# A minibinder along the strand edge of a bacterial methyltransferase domain

An isoleucine on an exposed β-strand marks this site on a bacterial methyltransferase domain-containing protein. Its backbone is available for strand pairing, and its side chain belongs to a hydrophobic patch. All structures and binding effects here come from prediction, so they are plausible estimates rather than measurements.

Target sequence: MATLEFGEEGARQVERTYATPDVVAQRAQVLALLAPQAGERVLDIGSGPGYLAESIADAVGPTGAVHGLDPSEAMNALAKARCTSRPWVHIQ

Starting binder, 89 residues: MKRKRVIINFGFEASSEVVIEPLFSELEVLENIKPGGKGELSIEEFKKSRKLAEKFMKSDEMPFDPEEADEIEIVLEKILKEMEAIAAR

The predicted pose of the binder on its target:
């Protein structure tokens, strides 16, 4: 139980770090380079807290799909919450 | 035909792209988007992500033929080697 709590706090710290201006700017550059288009199907290996998956999901839309993979259950919980309004996003 | 895209995350949304359509042409892997800074994915976490990806590619959720899977594995190995080289500095 205590180990899982440390994992959750670590995941929340990563989530906070990924929301800082430098990382937001890096993600915008990555998204611009990827240029996902409507209907594309995307596998996101190491999706973490789901910020990139969320942005990709908005670009590909409901006719596409995003599959996010992360070995951390705590990260996956954050990503699922972030992407909850986008049923074409599949976190595992 | 809408293309399949594979993104390999290095943590801070740094990633390598493998575009799977008749052209595997757009992987600008390590020179433009590199692991760096605090919060980077560790080598051990990357290896776990790699195992998840290998299992996923064998599933029916998003079909990959063996040649596509091999190409993605080549990229994953290249990334692991770069991570190991950085750690050795």
């Amino acid at each position: 139980m205590a180990t899982l709590e440390f994992g959750e706090e670590g995941a929340r710290q990563v989530e906070r770090t990924y929301a800082t201006p430098d990382v937001v700017a890096q993600r915008a550059q990555v998204l611009a380079l990827l240029a996902p288009q409507a209907g594309e199907r995307v596998l996101d290996i190491g999706s973490g807290p789901g910020y990139l998956a969320e942005s990709i999901a908005d670009a590909v839309g409901p006719t596409g799909a995003v599959h996010g993979l992360d070995p951390s259950e705590a990260m996956n919980a954050l990503a699922k919450a972030r992407c909850t309004s986008r049923p074409w996003v599949h976190i595992q | 035909m809408k293309r399949k895209r594979v993104i390999i995350n290095f943590g801070f949304e740094a990633s390598s792209e493998v575009v799977i359509e008749p052209l595997f042409s757009e992987l600008e892997v390590l020179e433009n988007i590199k692991p760096g800074g605090k919060g980077e994915l560790s080598i051990e976490e990357f290896k776990k992500s790699r195992k998840l990806a290998e299992k996923f590619m064998k599933s029916d959720e998003m079909p990959f033929d063996p040649e596509e899977a091999d190409e993605i594995e080549i990229v994953l190995e290249k990334i692991l080697k770069e991570m190991e080289a950085i750690a050795a500095r």

That isoleucine is target I45. The binder's first strand pairs with target R41, L43 and I45, while its first helix covers target I45, L69 and P71. Each variant makes substitutions in the parent sequence, the best binder so far, and is compared with it.

## The paired strand

R5→K/I7→V/E61→I gives a better predicted binder. K5 keeps the arginine's strand pairing and salt bridge to target E40, and hydrogen-bonds to the backbone of target A35 as well as L34. The smaller V7 retains its pairing and rests on target L34, but gives up target V42 and L52. I61 trades a backbone hydrogen bond to target R41 for glancing contact with target H67 and Q92. Lysine may suit the carbonyls at the target helix's end, though its share of the gain is unknown. This becomes the parent sequence.

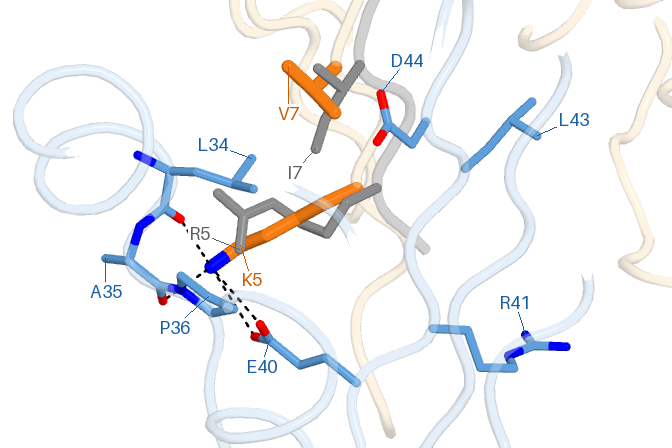
R5→K and I7→V near target L34, A35, E40 and L43, with old side chains gray, new ones orange and target residues blue. Each close-up shows one of several predicted models, with close polar atoms joined by dashes; some don't hold up in repeat predictions, and the text doesn't count them.

K5→R/F64→W is predicted to be strongly deleterious. Arginine keeps the salt bridge but loses the bond to target A35, W64 lies against target L43 as phenylalanine does, and the pose shifts. This fits a preference for lysine, although the bulkier tryptophan could also be responsible.

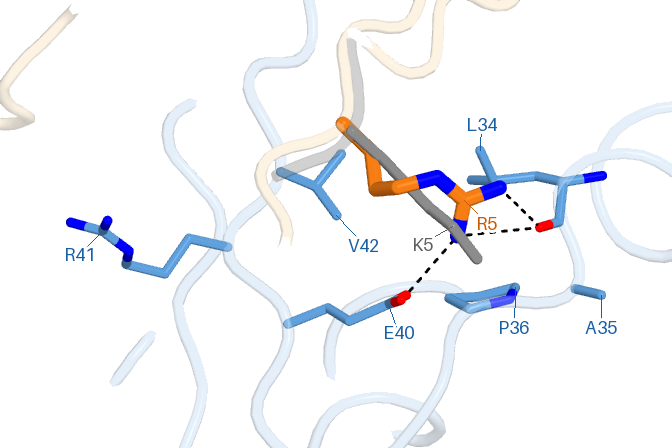
K5→R beside target L34, A35 and E40.

K5→E/I8→M/E45→K is expected to be a much weaker binder. The complex has no reliable predicted arrangement. In the parent, I8 rests on target I45 and binder E45 only grazes target P71. Charge reversal at position 5 is a likely culprit, since glutamate would repel target E40 and cannot donate side-chain hydrogen bonds to the nearby carbonyls.

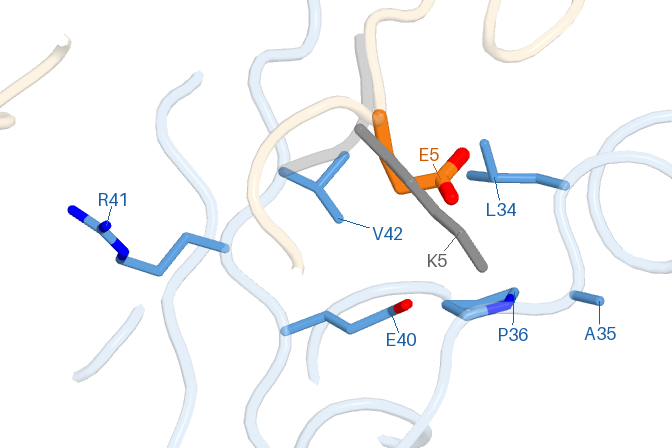
K5→E at the site bounded by target L34, A35 and E40.

## Contacts with the target helices

F12→I/A14→G/L30→K yields a far poorer predicted binder. I12 still meets target T17, Y18 and V23, and G14 exchanges packing on target D22 for a backbone hydrogen bond to target Q26. K30, however, loses the leucine's hold on target V30 and L34, and the pose moves. A charged side chain plausibly suits that nonpolar surface badly.

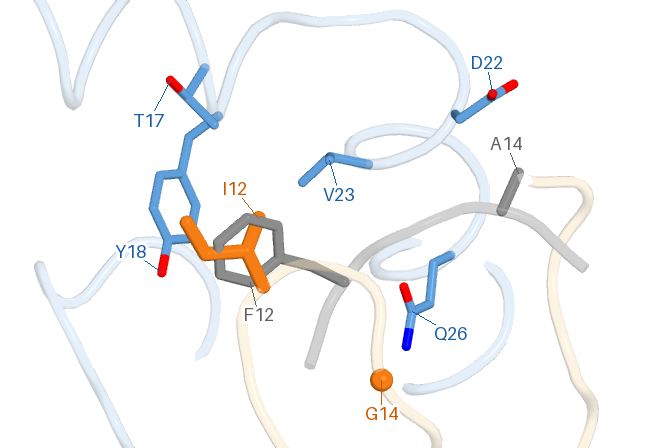
F12→I and A14→G near target Y18, D22, V23 and Q26.

I8→V/A14→M/V18→I is predicted to be roughly neutral. The shorter V8 only brushes target I45, M14 leaves target D22 to graze Q26, and binder I18 slips from target L33 toward L34. Despite a shifted pose, these positions seem to tolerate some change in size.

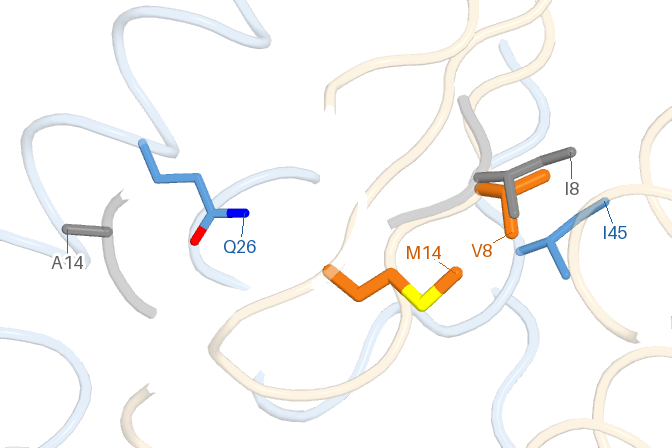
A14→M and I8→V with target Q26 and I45, the old binder overlaid on the new pose.

With F12→A/L52→I/I72→S, the expected result is a much weaker binder. Alanine loses the ring's contacts with target T17, Y18 and V23. Binder I52 leaves target L69, D70 and P71 and hardly reaches I45, while S72 drops a marginal contact with target I45. The pose shifts, and lost hydrophobic packing in separate places may explain the cost.

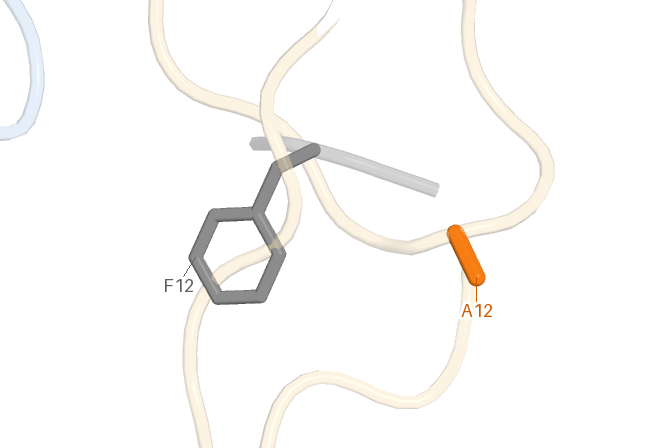
F12→A, the old binder overlaid on the new pose, with no target residue near enough to draw.

## The strand's entrance and the adjoining face

R3→K/K4→F/P63→G is a far poorer predicted binder. No dependable pose emerges, so the new contacts are unknown. In the parent, all of these positions meet target R41: R3 through backbone pairing, K4 through packing and P63 only lightly. An aromatic ring at position 4 or a more flexible loop at 63 might unsettle this end of the interface.

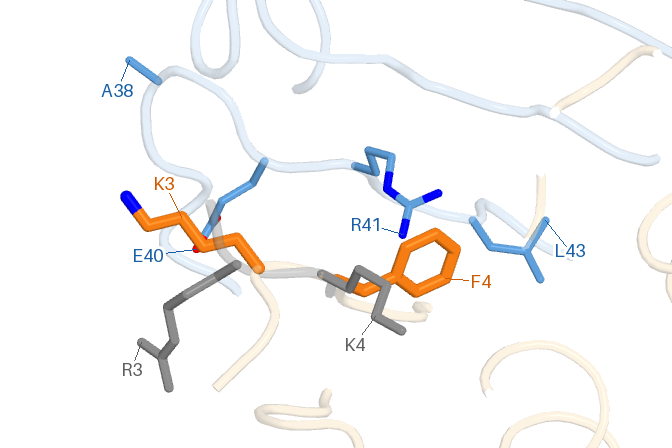
R3→K and K4→F by target A38, E40, R41 and L43.

P22→E/F56→S/I61→L is predicted to be highly deleterious. F56 spans target L43, H67 and L69, whereas serine reaches only L69. L61 loses the isoleucine's faint contacts, and position 22 stays off the target. Binder K4 also comes close to the like-charged target R41. Removing the ring probably leaves part of the sheet poorly covered.

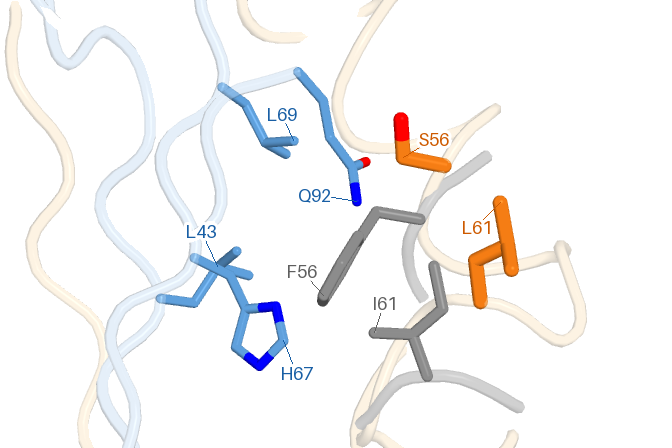
F56→S and I61→L facing target L43, H67, L69 and Q92.

## The rim and the helix over the sheet

A14→V/N32→T is expected to bind about as well as the parent sequence. Valine sits on target D22 just as alanine does, and T32 loosens the contact with target V30 while skimming Q26. These rim positions appear to accept small branched side chains.

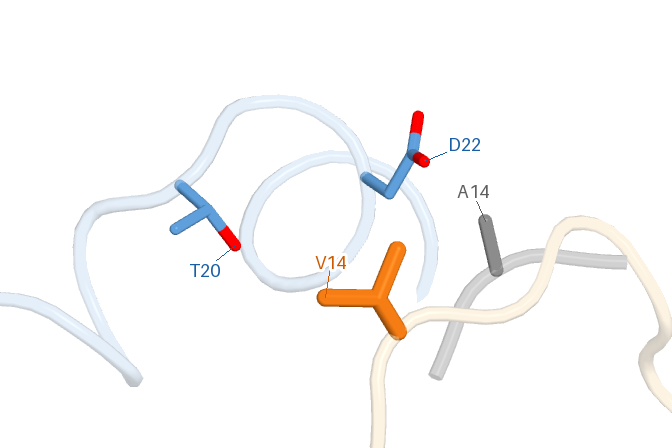
A14→V near target T20 and D22, the old binder overlaid on the new pose.

R3→K/I20→D makes a much poorer predicted binder. K3 keeps the backbone pairing with target R41 and adds packing on target E40, while D20 loses the isoleucine's contact with target L33. Aspartate is the likelier problem, since it suits neither a leucine surface nor, usually, a β-strand.

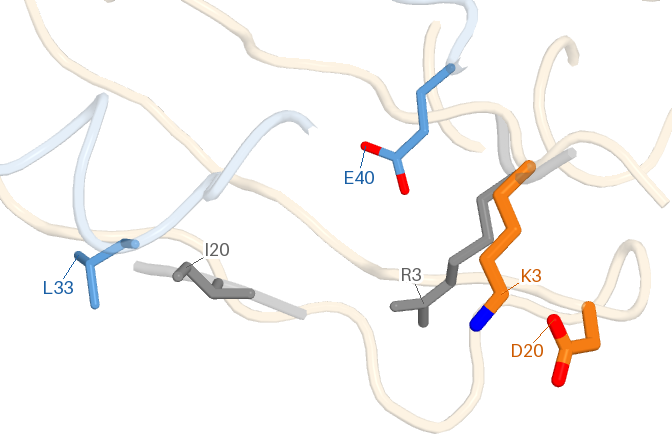
R3→K and I20→D with target E40 and L33.

For I20→L/F56→I, the prediction is a far weaker binder. L20 no longer holds target L33, and I56 keeps target L69 but misses L43 and H67. Both substitutions preserve hydrophobicity, so shape and reach seem to matter.

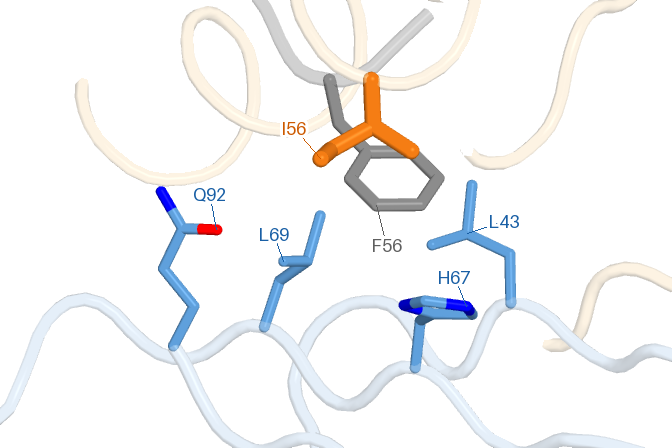
F56→I opposite target L43, H67, L69 and Q92.

I8→V/L52→V/F56→W is predicted to be strongly deleterious. V8 stays on target I45, and W56 keeps the phenylalanine's partners while adding a hydrogen bond to target Q92. Binder V52 retains target P71 but loses L69 and D70, and binder K4 again approaches the positive charge of target R41. Since I8→V also occurs in a neutral variant, the shortened residue 52 or the enlarged ring is the more likely cause.

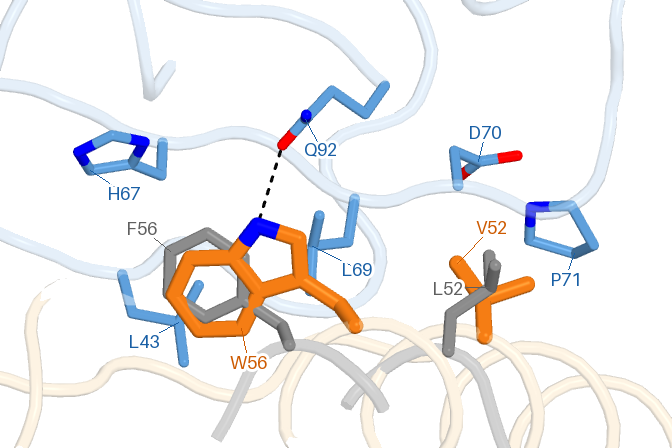
F56→W and L52→V over target L43, H67, L69, P71 and Q92.

## The first strand and its flanking loops

A14→G/S15→E/E67→K is predicted to be beneficial. G14 gives up contact with target D22, and binder positions 15 and 67 make no lasting target contact before or after. Elsewhere, binder F10 leaves target I45 and G46, V6 settles on target L43, and N9 gains hydrogen bonds to target D44 and the I45 backbone. Similar changes appear in poorer variants, so the contacts do not explain the gain. These substitutions enter the parent sequence.

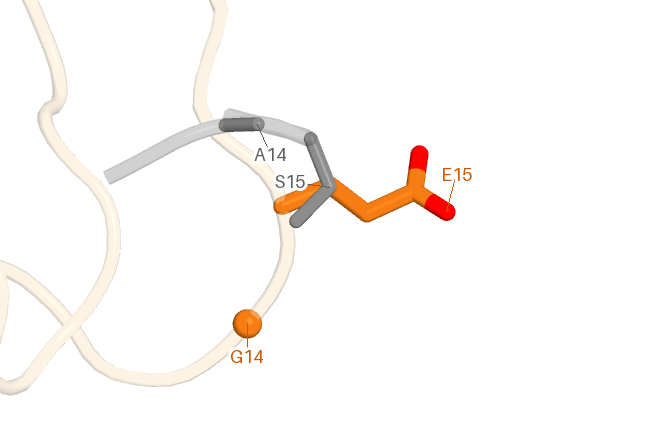
A14→G and S15→E, the old binder overlaid on the new pose, with no target residue within drawing range.

V7→Y/I8→M/N32→F is expected to be a much weaker binder. Y7 keeps its strand pairing but moves from target L34 to target V30 and L52, and M8 packs more fully on target I45. F32 covers target Q26 and V30 but cannot make the asparagine's hydrogen bond to Q26. Binder N9 loses its bonds to target D44, I45 and G46, suggesting that the added bulk pries this end of the strand away.

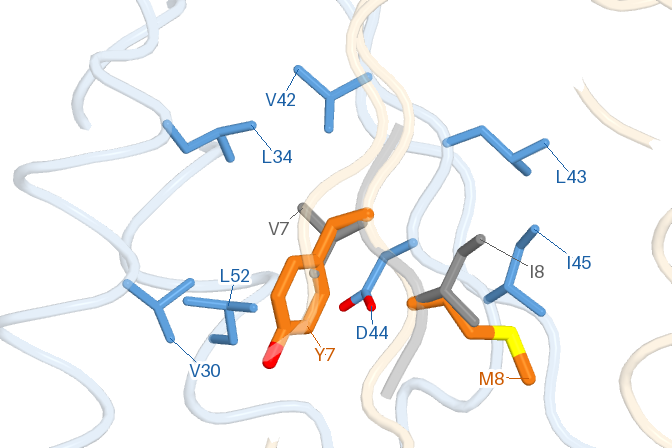
V7→Y and I8→M among target V30, L34, I45 and L52.

K2→A/R3→K produces a better predicted binder. Alanine has only a light touch on target G39, where lysine packs, and K3 preserves the arginine's contacts with target E40 and R41. These small changes leave the gain unexplained, but suggest that the earlier losses involving R3→K owe more to its companion substitutions. This is the new parent sequence.

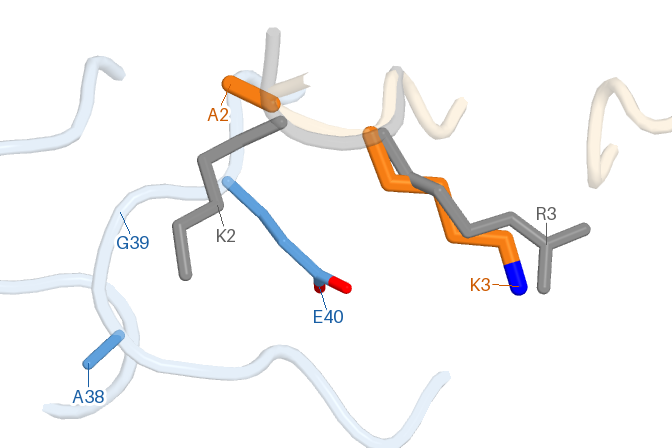
K2→A and R3→K alongside target A38, G39 and E40.

F10→P/E13→P/E73→V is a far poorer predicted binder. None of the original residues holds the target steadily in this parent, and P13 even adds packing on target Y18 and V23. Binder V6 moves from target L43 to I45, and binder V18 loses target Q26. Proline lacks a backbone NH and restricts the chain, so distortion of the first strand or the following loop is a plausible cause.

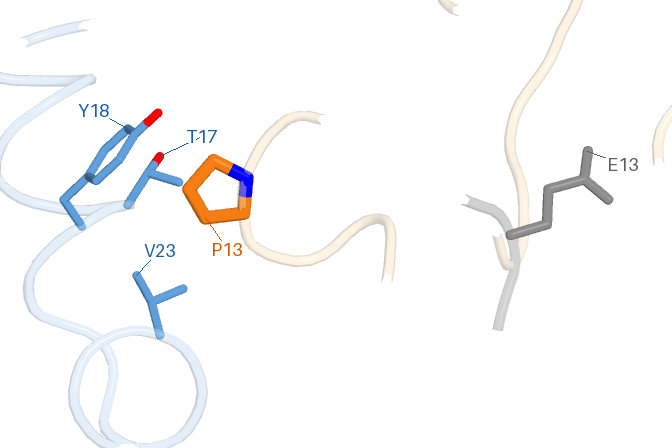
E13→P near target T17, Y18 and V23, the old binder overlaid on the new pose.

## The assembled interface

The best design carries K2→A/R3→K/R5→K/I7→V/A14→G/S15→E/E61→I/E67→K. It is a far better predicted binder than the starting design, and its interface is modelled with confidence.

Final sequence: MAKKKVVINFGFEGESEVVIEPLFSELEVLENIKPGGKGELSIEEFKKSRKLAEKFMKSDIMPFDPKEADEIEIVLEKILKEMEAIAAR

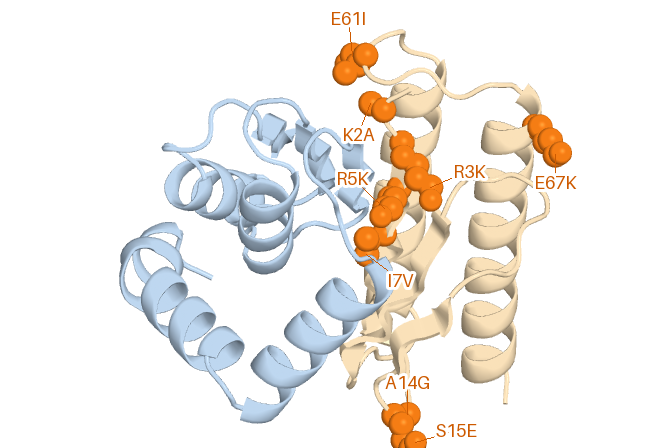
The final complex, with the target pale blue, the binder pale orange and side chains that differ from the start as orange spheres.

The predictions favor a binder that extends the target's sheet, pairing positions 3, 5, 7 and 9 with target R41, L43 and I45. They favor lysine at 5 for target E40 and the L34 and A35 carbonyls, a compact hydrophobic residue at 7, and asparagine at 9 for target D44 and the neighboring backbone. On one side, binder L52, F56, M62 and F64 cover the surface around target L43, H67, L69 and P71. On the other, binder V18 and L30 supply nonpolar packing on target V30 and L33. Keeping F12 and I20 also looks prudent, although neither has a steady contact in the final model, while position 14 accepts several side chains.

Because the substitutions come in groups, individual preferences remain inferences. The predictions argue against an acid at 5, charges at 20 or 30, bulky rings at 7 or 32, reshaped side chains at 52 or 56, and prolines in or just after the paired strand.